Researcher: The target is a DUF2057 family protein from Shewanella: MKNIFTKKTHHILGITFVICSQLYIGTASATTLKTSENLSVVSVNGRSIPSYEKIEVSTEKALIELKYRDNFDTNADDSGNWVTSNSLYLILPFESHKKYELITPTINTEEKARDFIKAPTIQLLVNGHPTGEYKLESQSELFTRMLIGTL

The starting nanobody, numbered sequentially, is: QVQLVESGGGLVQTGGSLRLSCAASGRTDGIIGMGWFRQAPGKEREFVSSIILGSGRTFYANSVKGRFTISRDNAKNTVYLQMNSLKAEDTAVYYCAALDLQYFTYNSYSAKMYWGQGTQVTVSS

Modeller: All structures and binding outcomes here are computer predictions, not measurements.

Researcher: F59L, L99V and Y109R: keep or toss, binding-wise?

Modeller: Toss; predicted binding worsens. Leu59 retains its contacts, but in CDR3 the shorter Val99 loses the target's Leu142, and Arg109 only grazes its Arg145. The binder's Phe47 and Met113 also leave target Phe143. Thinner hydrophobic packing may contribute.

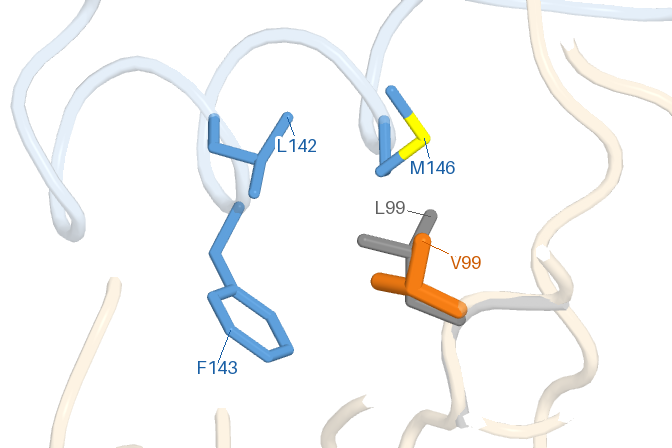
L99V beside target Leu142, Phe143 and Met146, with the old side chain gray, the new orange and the target blue. These views use one predicted model apiece and draw its polar contacts as dashes; the text follows the consensus of the predictions, so the two can differ.

Researcher: Is binding diminished in the S50E, L101Y, Y109F variant?

Modeller: Yes, sharply in the prediction, which finds no reliable pose. In the starting design, CDR2's Ser50 hydrogen-bonds to target Gln139 beside Phe143, and Leu101 rests on target Lys61, Ala62 and Ile91. A charged glutamate may fit poorly there, though no edit is isolated.

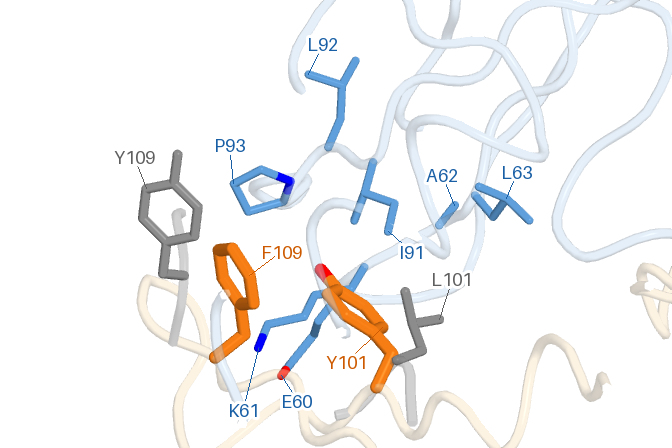
L101Y and Y109F on the earlier pose, near target Lys61, Ala62 and Ile91.

Researcher: Predict which way S55T, N107T and S110L shift affinity.

Modeller: Upward; predicted affinity rises, making this the best design so far. Thr55 preserves serine's backbone hydrogen bond with target Gly46. Position 107 still has no stable contact, and Leu110 merely brushes target Arg145. The contacts don't explain the gain.

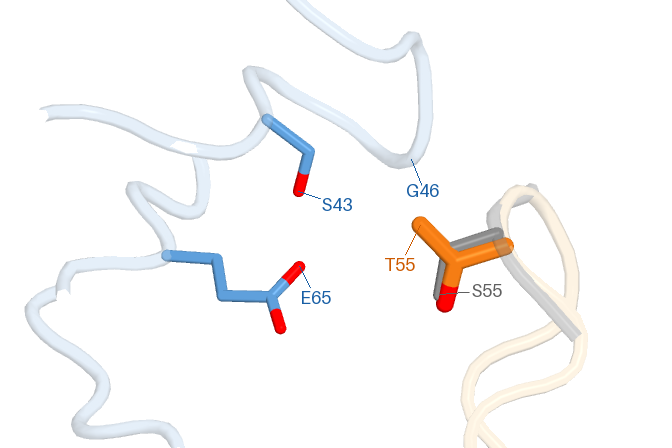
S55T near target Ser43, Gly46 and Glu65.

Researcher: Does adding I51S, F59L and L110Y outperform the best design so far?

Modeller: No; it is predicted to underperform badly, with no dependable pose. Ile51 and Leu110 hardly touch the target, while Phe59 lies against its Gln139 and Ser140. Position 51 usually faces the nanobody's core, so serine might undermine CDR2.

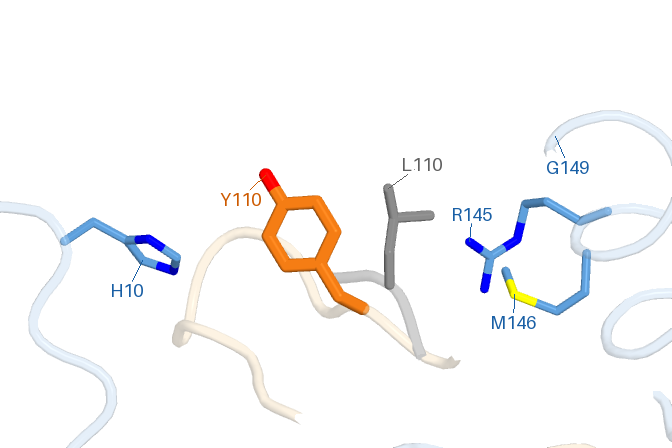
L110Y near target Arg145, Met146 and Gly149.

Researcher: Tell me whether G35Y, L99W and Y109M affect binding.

Modeller: They seem to: modelled binding weakens greatly, and no credible pose emerges. Tyr109 has no stable contact to lose here, but the binder's Gly35 and Leu99 both border target Phe143. Two large rings could overcrowd that spot.

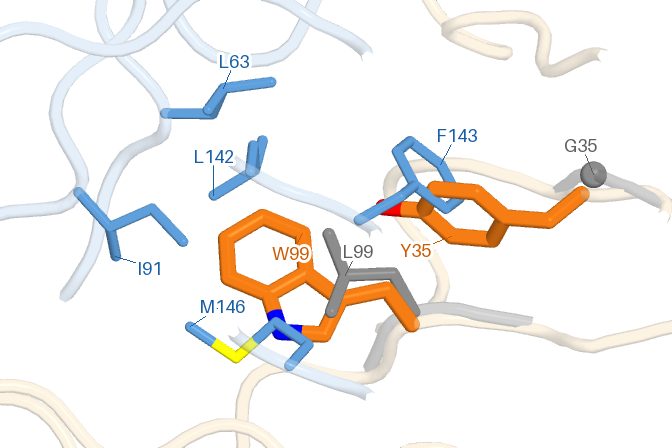
L99W and G35Y on the earlier pose, near target Leu142, Phe143 and Met146.

Researcher: G54Q, F104R and Y106G: keep or toss?

Modeller: Toss; predicted binding is far worse, with placement uncertain. CDR3 gives up Phe104's ring against target Ile91 and Tyr106's against target Pro93, and neither arginine nor glycine offers similar nonpolar cover. Replacing Gly54, near target Gly46, may also strain CDR2.

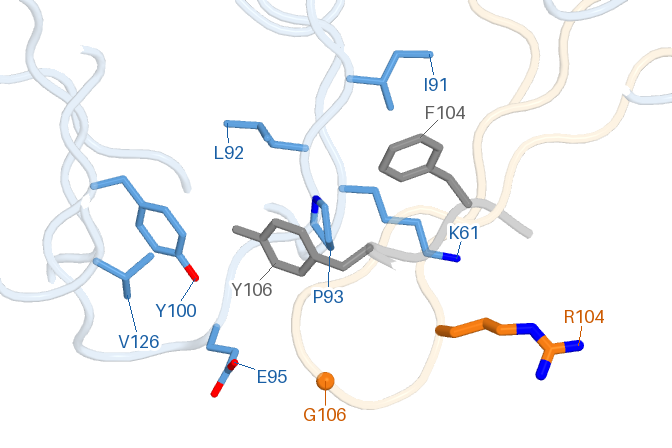
F104R and Y106G on the earlier pose, near target Lys61, Ile91 and Pro93.

Researcher: Is binding diminished with A111L alone?

Modeller: Yes, it is predicted to be. CDR3's Ala111 only skims target Met146, while leucine packs against both Met146 and Ile91. However, the pose shifts, costing Thr55 its backbone bond to target Gly46 and Leu101 its contact with target Ala62. Those losses may outweigh the added packing.

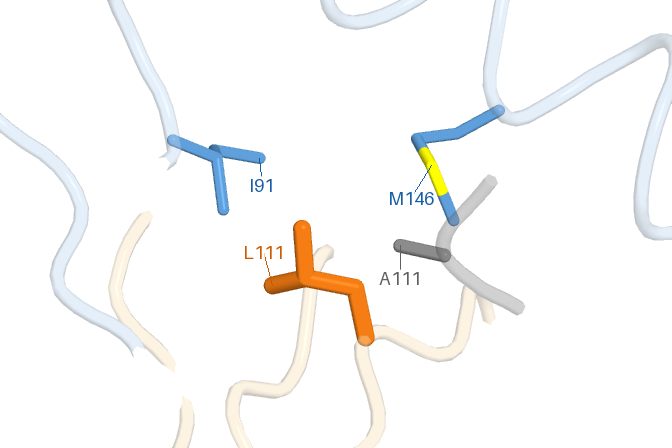
A111L beside target Ile91 and Met146.

Researcher: Which way do I52M, T58I and A111L shift affinity?

Modeller: Steeply upward in the prediction; this becomes the best design so far. Flexible Met52 keeps isoleucine's contacts with target Tyr89 and Gln139 and also reaches Phe143. Leu111 packs against target Met146, while position 58 stays peripheral. The pose shifts, with CDR3 residues 107 to 109 now hydrogen-bonding to target Asn45, Glu60 and Leu63. Since A111L alone fares worse, the gain apparently needs at least one CDR2 edit.

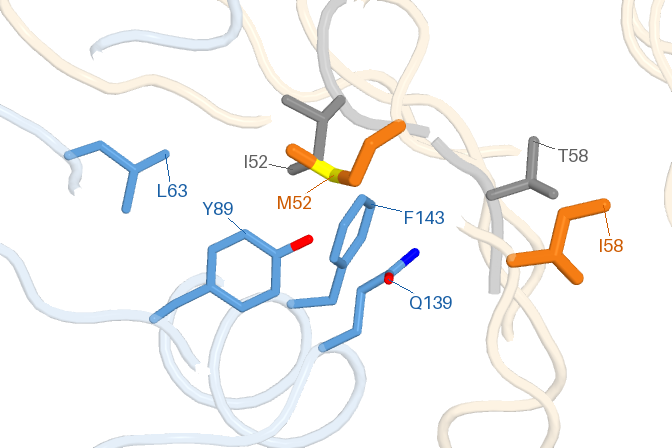
I52M and T58I near target Leu63, Tyr89, Gln139 and Phe143.

Researcher: Does the S108N, Y109L, L111G variant outperform that design?

Modeller: No; its predicted binding is much weaker. Asn108 loses serine's hydrogen bond to target Glu60. Leu109 abandons tyrosine's bonds to target Asn45 and Leu63, making a backbone bond to Arg145 as the pose shifts. Gly111 scarcely reaches target Met146. CDR3 thus gives up several anchors together.

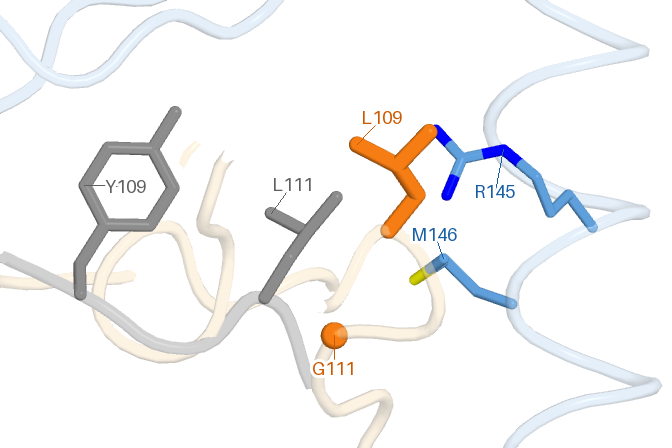
Y109L and L111G near target Arg145 and Met146, with the old binder laid onto the new pose.

Researcher: Tell me whether I32Q affects binding.

Modeller: It seems to: predicted binding falls steeply, leaving no trustworthy pose. CDR1's Ile32 packs against target Gly46. Polar glutamine may suit that close contact poorly, or may unsettle the loop.

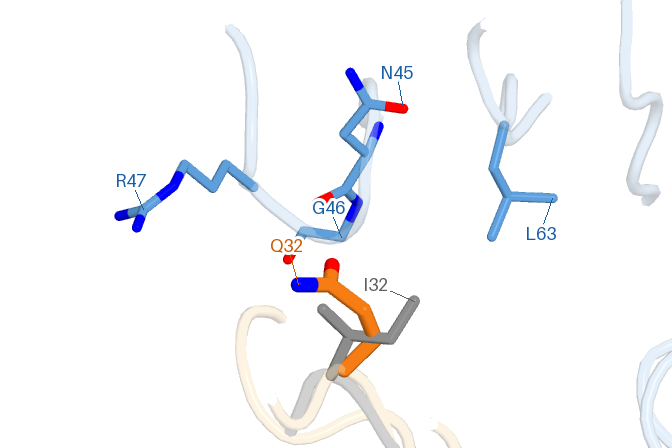
I32Q on the earlier pose, near target Asn45, Gly46 and Leu63.

Researcher: R57N, L101W and M113I: keep or toss?

Modeller: Toss; modelled binding worsens. Asn57 trades a salt bridge with target Glu65 for hydrogen bonds to Glu65 and Ser87. Trp101 spreads beyond target Asn45 onto Lys61, Ala62, Leu63 and Ile91. But Ile113 loses methionine's reach to target Phe143, and Thr107 and Ser108 release target Glu60, perhaps displaced by the bulky tryptophan.

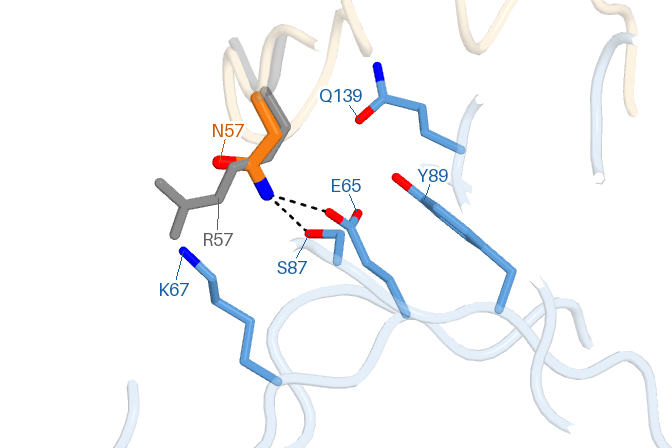
R57N near target Glu65, Lys67, Ser87 and Gln139.

Researcher: Is binding diminished with G33R, Y103F and T107G?

Modeller: Yes, heavily in the prediction, with no settled pose. Gly33 sits near target Phe143, where arginine may not fit. Glycine at 107 could loosen the backbone that bonds with target Glu60. Tyr103 has only glancing contacts to lose.

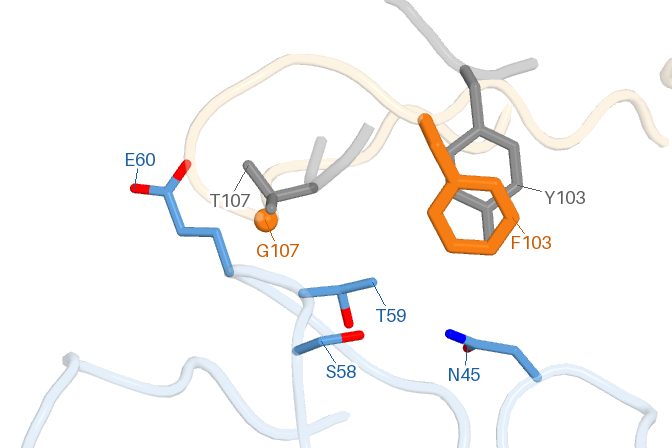
T107G and Y103F near target Asn45, Thr59 and Glu60.

Researcher: Predict how S50N, I51F and Y109L shift affinity.

Modeller: Downward; affinity is expected to drop a long way. Asn50 still hydrogen-bonds to target Gln139, and Phe51 remains marginal. Leu109 touches target Lys61 but, lacking tyrosine's hydroxyl and reach, loses the bonds to Asn45 and Leu63. That is a plausible cause, though binder Phe47 also leaves target Phe143.

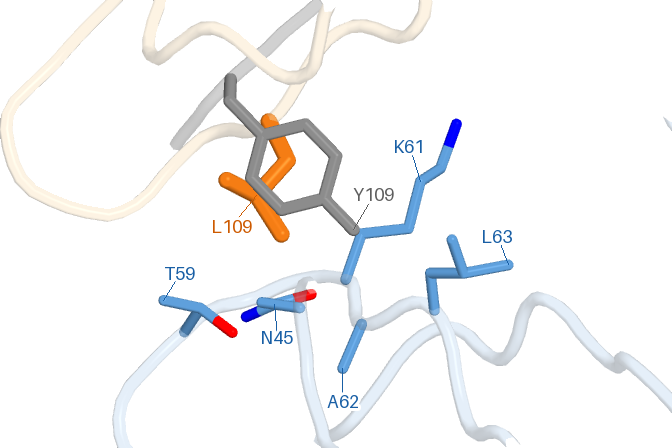
Y109L near target Asn45, Lys61 and Leu63.

Researcher: Does R57A outperform the best design so far?

Modeller: Yes, it is predicted to bind better, and takes its place. CDR2's Arg57 forms a salt bridge with target Glu65 but also sits near the positive Lys67. Alanine removes both interactions and keeps the backbone bond to target Gln139, while Thr55 gains contact with target Val42. Relief from repulsion or crowding may outweigh the lost bridge. Asparagine also removes the charge, but its companion edits obscure its effect.

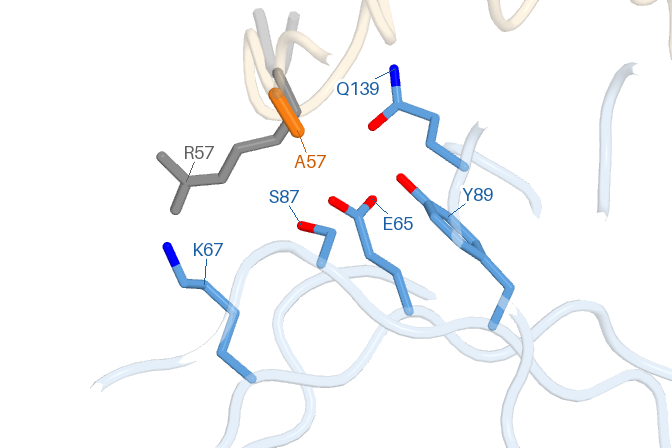
R57A near target Glu65, Lys67 and Gln139.

Researcher: Tell me whether I32F, I58Y and S108N affect binding.

Modeller: They seem to: computed binding weakens markedly. Phe32 contacts target Leu63 instead of Gly46, Asn108 loses serine's bond to target Glu60, and Tyr58 stays peripheral. Ser50 also loses its backbone bond to target Gln139. The larger side chains may disturb a close fit.

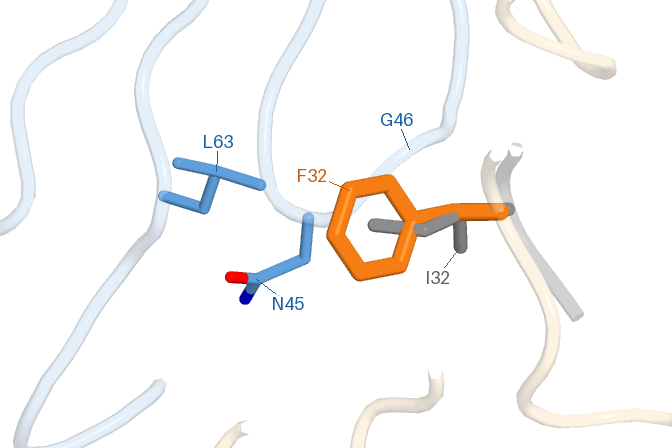
I32F near target Asn45, Gly46 and Leu63.

Researcher: S50T, G54N and L111I: keep or toss?

Modeller: Toss; predicted binding is far worse, without a convincing pose. Threonine and isoleucine branch next to the backbone, which could disturb Ser50's bonds to target Gln139 and Leu111's fit against target Met146 and Leu151. Gly54 hardly touches the target but may matter for the CDR2 turn.

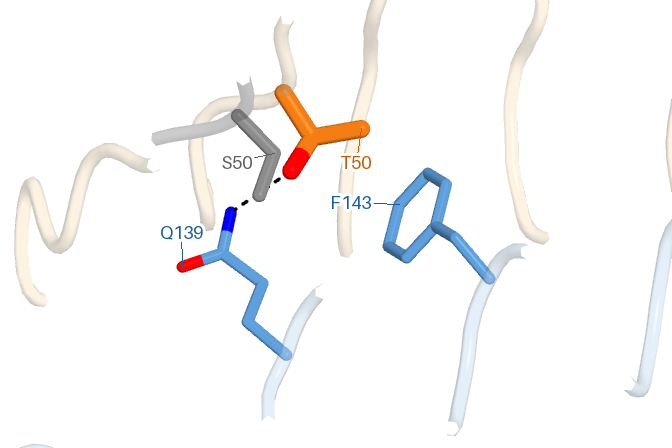
S50T beside target Gln139 and Phe143.

Researcher: Which design is best overall?

Modeller: The one carrying I52M, S55T, R57A, T58I, N107T, S110L and A111L. It has a confidently modelled interface and is predicted to bind far better than the start.

Its sequence is: QVQLVESGGGLVQTGGSLRLSCAASGRTDGIIGMGWFRQAPGKEREFVSSIMLGTGAIFYANSVKGRFTISRDNAKNTVYLQMNSLKAEDTAVYYCAALDLQYFTYTSYLLKMYWGQGTQVTVSS

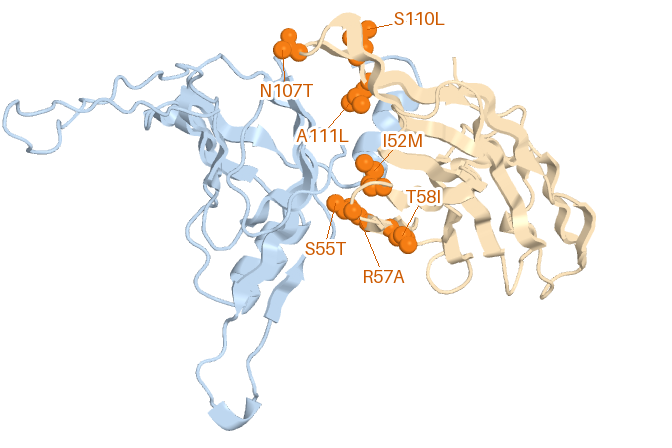
The whole final complex, target pale blue and binder pale orange, with side chains that differ from the start as orange spheres.

Researcher: What does this target want from a binder?

Modeller: The predictions favor nonpolar cover for the target's Phe143, Met146 and Leu147, supplied by the binder's Phe37, Phe47, Met52, Leu99, Leu111, Met113 and Trp115. Leucine at 111 is favored only alongside the CDR2 edits.

Around that patch, they favor small Ser50 and the backbone of Ala57 bonding to target Gln139, with aromatic Phe59 alongside and Ile32 against target Gly46. In CDR3, they favor the small hydroxyl residues Thr107 and Ser108 at target Glu60, and Tyr109 bonding to target Asn45 and the Leu63 backbone.

They disfavor glutamine at 32 and arginine at 57, despite its salt bridge. Less certainly, because those edits come in groups, they argue against enlarging Gly33, Gly35, Ser50, Gly54 or Ser108, resizing Leu99, or replacing Tyr109 with leucine.